Target, a Bet v I/major latex protein domain-containing protein from Solanoideae: MGLKGKLISEIEIKGCKDLFHEIFCEKPHHLPNIVPQTIQAVDLHEGDWGTVGSVVNWNYTIEGQEKVVKVVVDDINKEKRLVTFKAFEGHLIEEYKAFKATLHIENEGDNNLVIWTIEYEKQNEEIQEPFSYLQLATNLTKDVDTHHVNQ

Starting binder, a 69-residue minibinder: QKLSEKELLEKEKEYLKKEIEKLRKKIKNEKDKKKFFMLIDMLIKVIRKSGSDEQIEVRYNDQKFIVVQ

A model of the two together, with the target as the first chain:
Amino acid sequence: MGLKGKLISEIEIKGCKDLFHEIFCEKPHHLPNIVPQTIQAVDLHEGDWGTVGSVVNWNYTIEGQEKVVKVVVDDINKEKRLVTFKAFEGHLIEEYKAFKATLHIENEGDNNLVIWTIEYEKQNEEIQEPFSYLQLATNLTKDVDTHHVNQ
Amino acid sequence: QKLSEKELLEKEKEYLKKEIEKLRKKIKNEKDKKKFFMLIDMLIKVIRKSGSDEQIEVRYNDQKFIVVQ
């Protein structure tokens, strides 16, 4: 039985794809100002904002529980408006021995399509598929888009 | 009469797909939501056990999720 999997979420946004990519890639430390109920802190631990290899600490709330994760920025592609976060420490790793979240943005007619991809390996068969994290990313996308549109 | 393991997995897969679709249309609360995702988790396990590379498209609250092995 396989412990590895991949979840993909697609959601339309009305805001600018460059601003959306910028907030997650270069300025994620601004997210607590936009969505404090979901993201409480984003702190640079090593390297520089918006660079591959930088290490970033995230304090977040999922299913009503405050948690922490440390990620390395694994990939950035400005043409695809893509950024990949690879988790390596924190609450998440207790459930998933591998966990990588990729955001990228495509055109969808007159709107932009935000695509979140979670690639993971569960610690064991009792661990649920990470639908809660996919929902967190999706809801965060909607909230950030609403913020950008209302500015 | 007696179904092979492969045939049993296919029947379970089809049963789970039907139950997931029924529930998707009727989700009203957190209990229903938990059950919905539990059924999808079970379906993924069946697909993986069968050795299939089948993708599952799931819709929930105007969101599209794709589950890939």

The site combined the target's N-terminus and the strand running from K4 to I11, a helix bearing F131, L134, Q135, T138 and K142, and the nearby Y120, K122, E125, Q128 and E129. Below, residues numbered 33 to 69 are the binder's, and all others are the target's. The binder's second strand (residues 63 to 68) paired with the target's strand through backbone hydrogen bonds. Its second helix set F37, I40 and I44 against F131, D41 beside E129, and R48 between E129 and the N-terminus.

All structures were computed, and each effect reflects a prediction about the interface rather than a measurement.

## Mutant 1: I44V/Q69I

Predicted binding strength for I44V/Q69I was far higher than for the starting design. In the second helix, I44 had touched E129 and F131, whereas the shorter valine touched only E129. The C-terminal residue 69 had no lasting contact as either glutamine or isoleucine. These contacts did not explain the gain, and neither mutation could be credited alone. The pair became the running best.

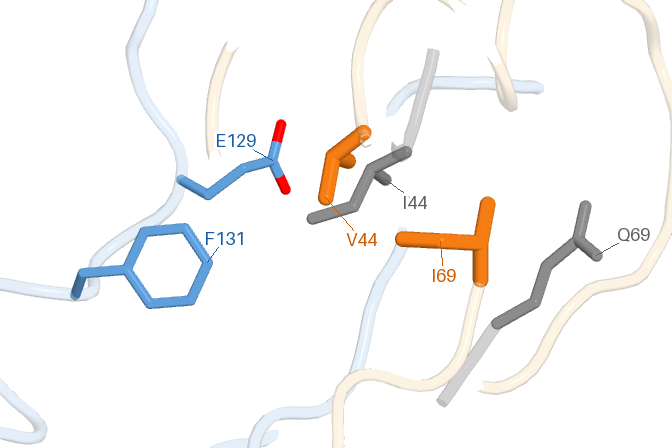
I44V/Q69I with target E129 and F131, the old side chains in gray, the new in orange and the target's residues in blue. These views use one predicted model apiece and draw its polar contacts as dashes; the discussion ignores those that don't recur across predictions.

## Mutant 2: D41R/Q63D

D41R/Q63D was likely a far poorer binder than the running best. D41 had rested against Q128 and hydrogen-bonded to the backbone of E129, despite their like charges. Arginine formed a salt bridge with E129 and reached the E125 backbone, but came near the positive K122. On the strand, D63 kept the T138 contact and added a salt bridge to K142, while V44 lost E129. Complementary charges were evidently not enough, and the pair was dropped.

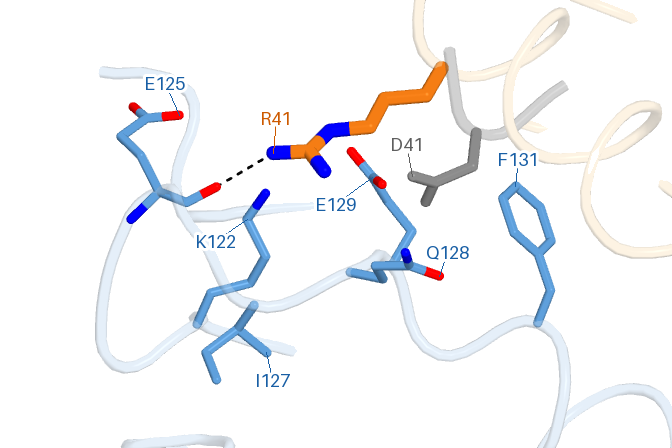
D41R with target K122, E125, Q128, E129 and F131.

## Mutant 3: D41T/K45M

With D41T/K45M, modelled binding suffered. Threonine touched and hydrogen-bonded to E129 but gave up Q128. One helical turn along, K45 had only grazed E125, and methionine found no stable partner. The backbone hydrogen bond between K64 and E10 also disappeared, so weaker strand pairing may have contributed. Neither mutation was kept.

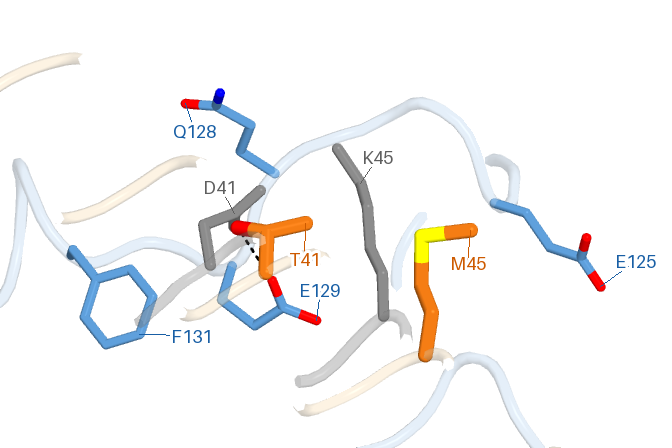
D41T/K45M with target E125, Q128, E129 and F131.

## Mutant 4: Q63Y

For Q63Y, computed binding stayed about level with the running best. At the start of the pairing strand, tyrosine retained glutamine's contact with T138 and also reached I11, but I66 lost its side-chain contact with I8. The gain and the loss may have cancelled. Q63 stayed.

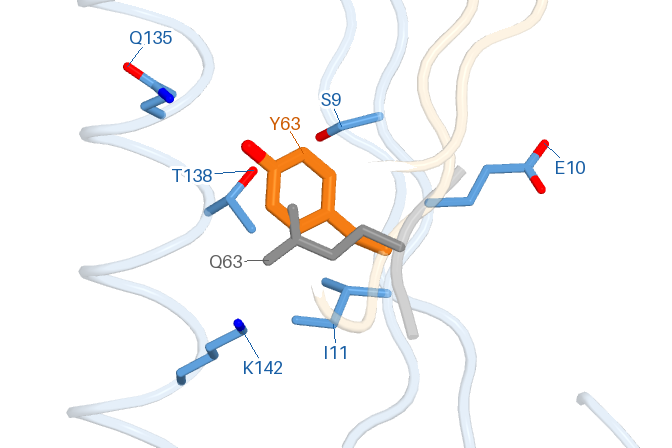
Q63Y with target I11, Q135, T138 and K142.

## Mutant 5: K33E/R48Y

K33E/R48Y was predicted to worsen binding greatly. K33 had lain against Q135. R48 had hydrogen-bonded to the backbones of G2 and K4, touched L3 and formed a salt bridge with E129. The mutant could not be placed reliably on the target, so its contacts were unknown. Tyrosine lacks arginine's charge and multiple hydrogen-bond donors, a plausible cause, though K33E may also have mattered. Both were discarded.

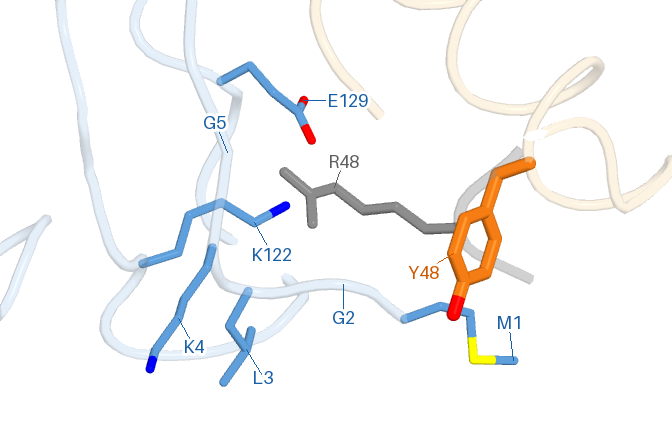
R48Y with target G2, L3, K4, K122 and E129.

## Mutant 6: F36L/V68E

The F36L/V68E complex was expected to be tighter than that of the running best. Helix residue 36 had no persistent target contact before or after. At the strand's end, E68 preserved valine's backbone pairing and side-chain contact with K6 and added a salt bridge to it. That charge pair was the most visible explanation, although F36L was never tested separately. Elsewhere, D41 traded its E129 backbone bond for contact with F131, and K64 lost its salt bridge to E10. Both mutations were carried forward.

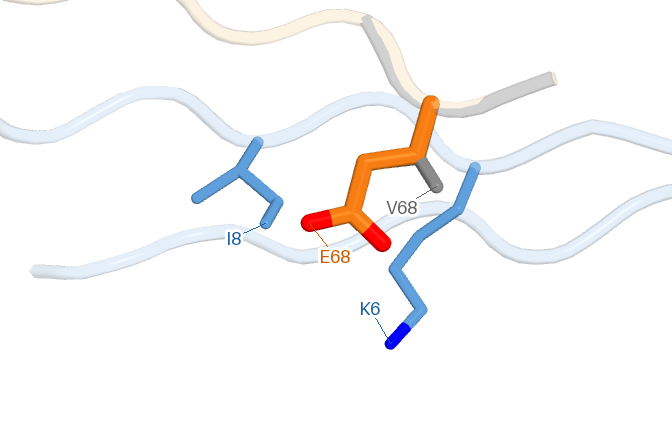
V68E with target K6 and I8.

## Mutant 7: D41N

Predicted binding strength for D41N was about level with the running best. Asparagine, close to aspartate in size and shape, leaned on F131 just as aspartate had. The negative charge therefore seemed to matter little here. D41 was retained.

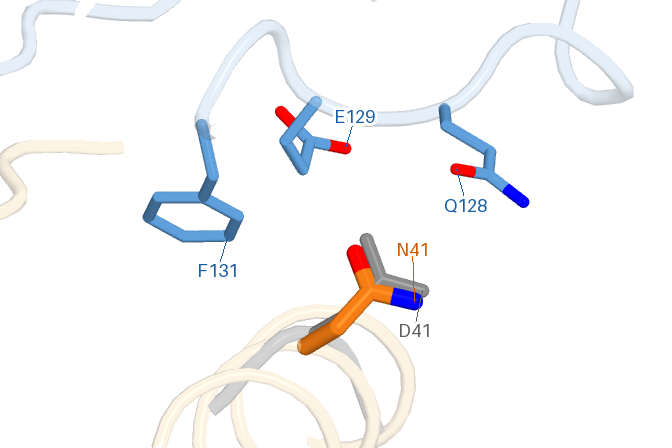
D41N with target Q128, E129 and F131.

## Mutant 8: D41G

D41G was likely a much poorer binder than the running best. Without a side chain, residue 41 only brushed E129 and F131. V44 lost contact with E129 and F65 with F131, although K33 gained Q135 and the K64 salt bridge returned. Glycine probably left a gap and may have destabilized the helix, so position 41 appeared to need some bulk. The mutation was dropped.

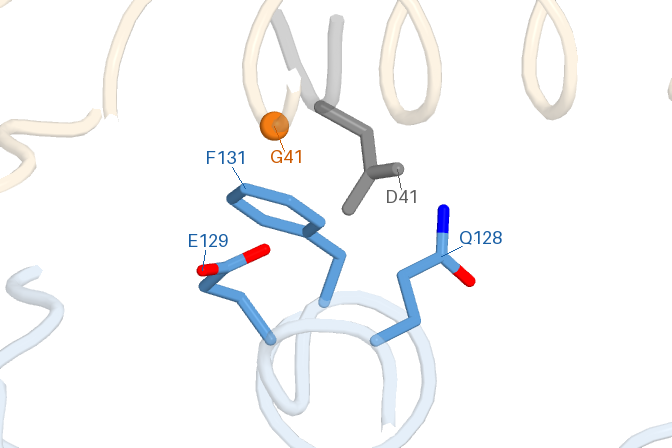
D41G with target Q128, E129 and F131.

## Mutant 9: F37Q

With F37Q, modelled binding suffered badly. The helix's phenylalanine had sat against the ring of F131, whereas the polar glutamine held no lasting contact. F65 also left F131, picking up S9, and K64 regained its salt bridge. This single mutation suggested that nonpolar cover of F131 was worth much more than those gains. F37 stayed.

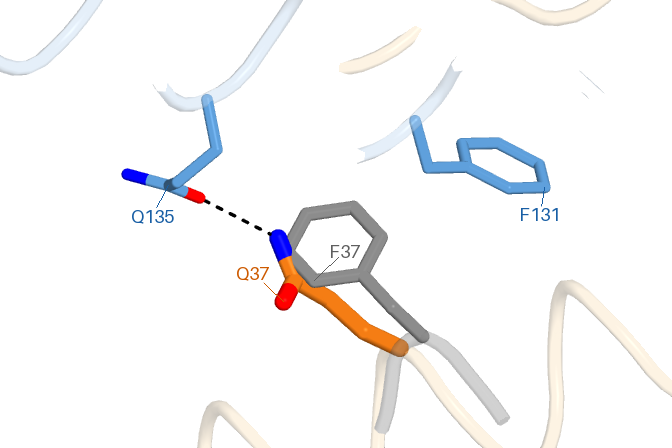
F37Q with target F131 and Q135.

## Mutant 10: F65I/I69N

For F65I/I69N, computed binding was essentially unchanged from the running best. From the strand, F65 had contacted F131 and L134, which isoleucine only skimmed. I69 had just grazed K4, G5 and Y120, and asparagine made no stable contact. D41 swapped F131 for the E129 backbone, D62 reached I11 and Q63 reached S9, perhaps compensating. The pair was not adopted.

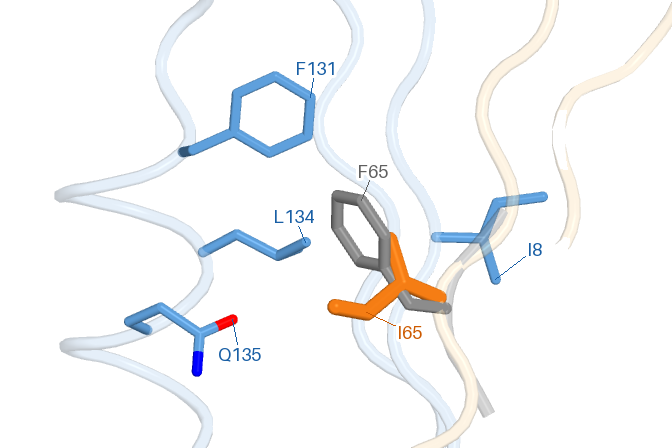
F65I with target I8, F131, L134 and Q135.

## Mutant 11: D41R/I69Q

D41R/I69Q was predicted to worsen binding sharply. D41 had been touching F131, and I69 had been only marginally engaged. The mutant gave no dependable binding pose. Since both mutants containing R41 fared badly, a long cation may fit poorly this close to K122. Each carried another mutation, however, and this one undid part of mutant 1. Neither change was kept.

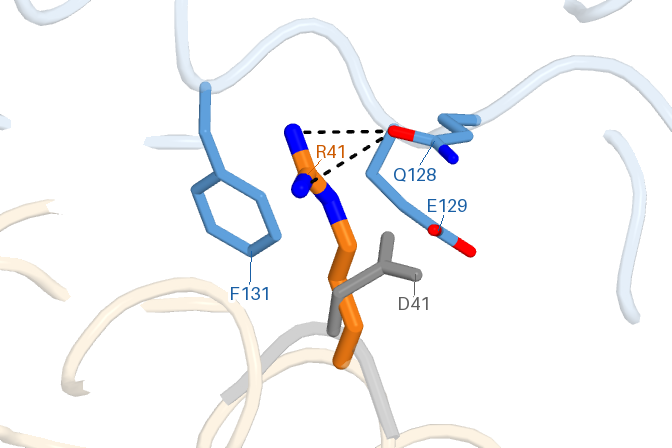
D41R with target Q128, E129 and F131.

## Mutant 12: F37L/R48K

The F37L/R48K complex was expected to be far weaker than that of the running best. F37 had covered F131, while R48 had bonded to Y120, E129 and the backbones of G2 and K4. The mutant's position on the target was too uncertain to assign contacts. Leucine offers no aromatic face, and lysine keeps the charge but lacks the broad guanidinium group that can bridge several acceptors. Either conservative change could have been responsible, and both were dropped.

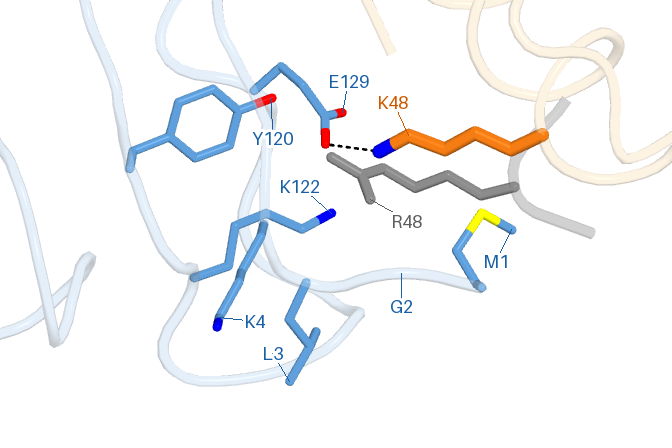
R48K with target G2, K4, Y120, K122 and E129.

## Mutant 13: I40L

Predicted binding strength for I40L was higher than for the running best. Both isomers contacted F131, but the surroundings shifted. D41 moved from F131 to Q128 and the E129 backbone, R48 reached M1, and F65 lost F131. Leucine branches farther from the backbone and suits helices better, which may have seated this helix more comfortably. I40L was carried forward.

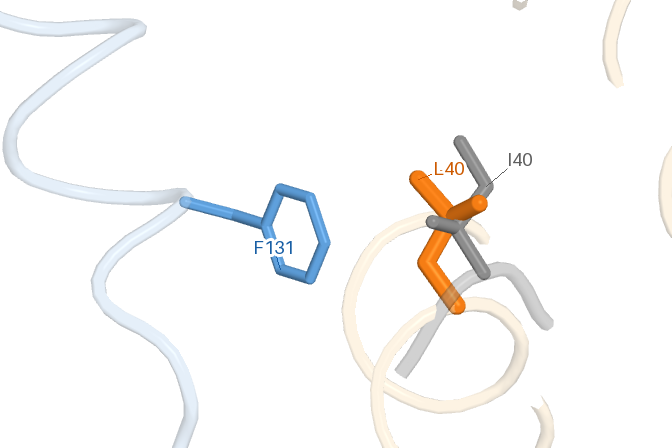
I40L with target F131.

## Mutant 14: L40E/E68A

L40E/E68A was likely a far poorer binder than the running best. Glutamate at 40 lost the F131 contact, and A68 still paired with K6 but could not form the salt bridge. F37 lost Q135, and D41 lost Q128 and the E129 backbone. V58 and Y60 gained contact with F131 and R48 bonded to Y120, without rescuing the design. A charge beside the aromatic ring and the missing salt bridge were both plausible costs. The pair was discarded.

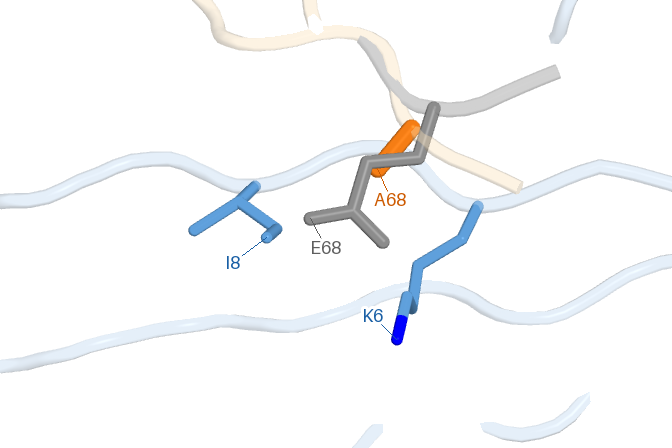
E68A with target K6 and I8.

## Mutant 15: Y60F

With Y60F, modelled binding improved. Y60, on the binder's first strand, had hydrogen-bonded to Q135. Phenylalanine, lacking the hydroxyl, only grazed that residue, and Q63 no longer leaned on K142. The hydrogen bond was apparently dispensable, but these losses did not account for the gain. Y60F joined the running best.

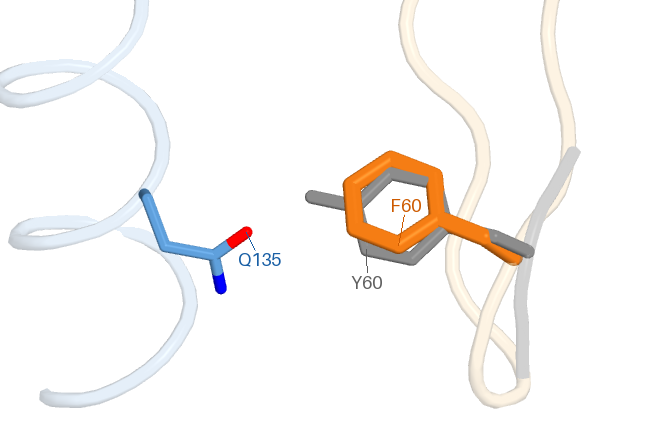
Y60F with target Q135.

## Mutant 16: D41N/F65I

For D41N/F65I, computed binding remained about level with the running best. N41 kept the Q128 contact and the E129 backbone bond, removed the like-charge pairing and touched F131. I65 held L134 but gave up S9 and Q135. Q63 exchanged its hydrogen bond to K142 for bonds to S9 and T138, and K33 came near the like-charged K142. As before, these substitutions appeared tolerated, but they were not adopted.

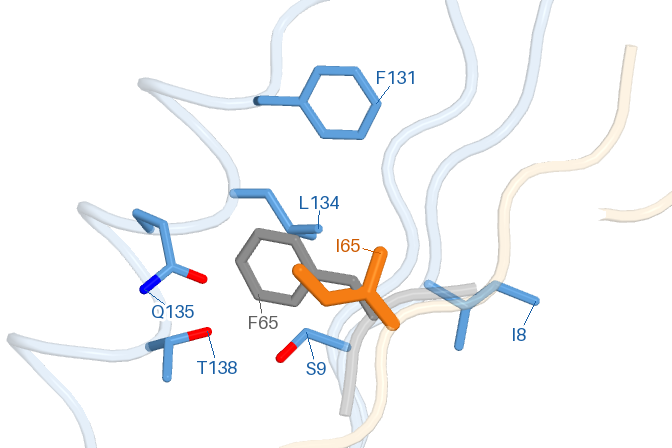
F65I with target S9, F131, L134 and Q135.

## Mutant 17: K64N

K64N was predicted to worsen binding greatly. K64 had engaged E10 through a backbone hydrogen bond, side-chain contact and a salt bridge, and asparagine kept none of these. Neighboring Q63 also lost Q135, T138 and K142, suggesting that this end of the strand had peeled away. The salt bridge had been expendable in mutant 6, so asparagine's shorter reach and weaker strand preference may have mattered more than charge alone. K64 stayed.

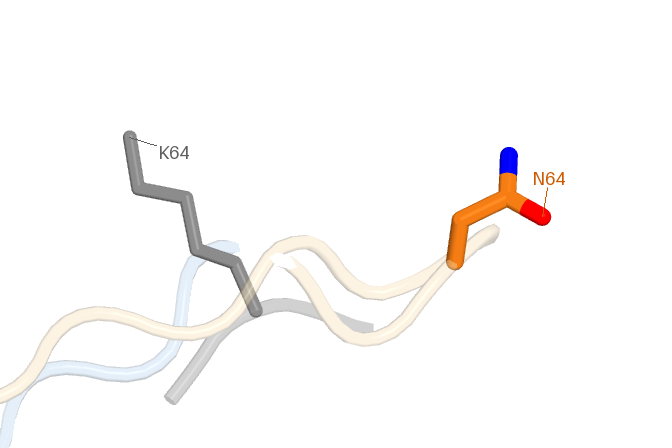
K64N, with the earlier binder superimposed on the mutant's pose.

## Mutant 18: L40I/V67T

The L40I/V67T complex was expected to be much weaker than that of the running best. I40 still touched F131. V67 had nestled against L7 and F131, whereas threonine, similar in shape but polar, held neither. D41 lost Q128, and Q63 lost its bonds to Q135 and K142 while gaining I11. A hydroxyl probably suited this nonpolar patch poorly, but reversing the favorable I40L likely contributed too. Both were dropped.

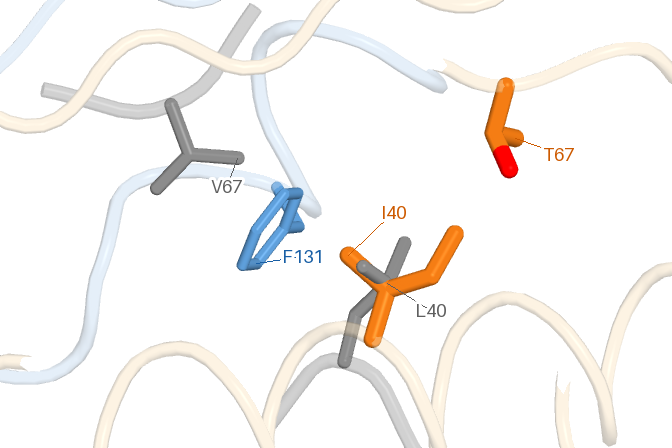
L40I/V67T with target F131, the earlier binder superimposed on the mutant's pose.

## Final design

The best design overall was mutant 15, carrying F36L/I40L/I44V/Y60F/V68E/Q69I. Its interface was modelled with confidence, and its predicted binding was far better than that of the starting design.

Final binder: QKLSEKELLEKEKEYLKKEIEKLRKKIKNEKDKKKLFMLLDMLVKVIRKSGSDEQIEVRFNDQKFIVEI

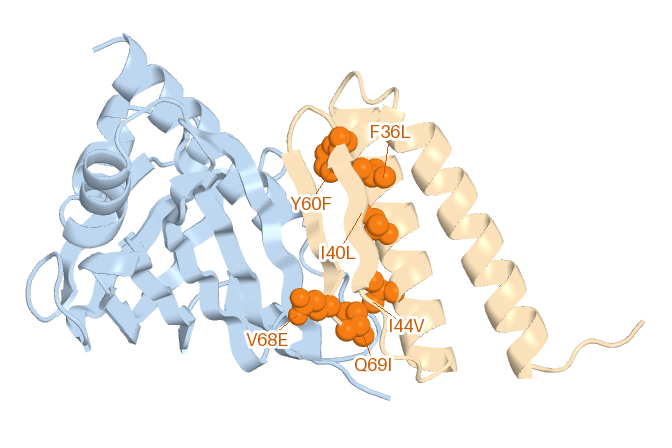
The final complex, with the target in pale blue, the binder in pale orange and the side chains that differ from the start as orange spheres.

## What the target wants

The predictions favored nonpolar cover for the target's F131, supplied by phenylalanine at binder position 37, leucine in preference to isoleucine at 40, and valine at 67, which also met L7. They favored intact strand pairing with K6, I8 and E10, with lysine at 64 facing E10 and probably glutamate at 68 facing K6. Arginine at 48 appeared to tie the target's N-terminus to E129, although it was only ever replaced alongside another mutation.

Position 41 did best with a compact polar side chain, aspartate or asparagine, and position 60 with phenylalanine rather than tyrosine. V44, I69 and L36 arrived in favorable pairs, with their individual value unresolved. Position 63 tolerated tyrosine, and 65 tolerated isoleucine.

The predictions disfavored glutamine at 37, glycine at 41 and asparagine at 64. On the weaker evidence of double mutants, they also argued against polar residues at 40 or 67, arginine or threonine at 41, and replacing R48. A new salt bridge or hydrogen bond did not by itself ensure better predicted binding.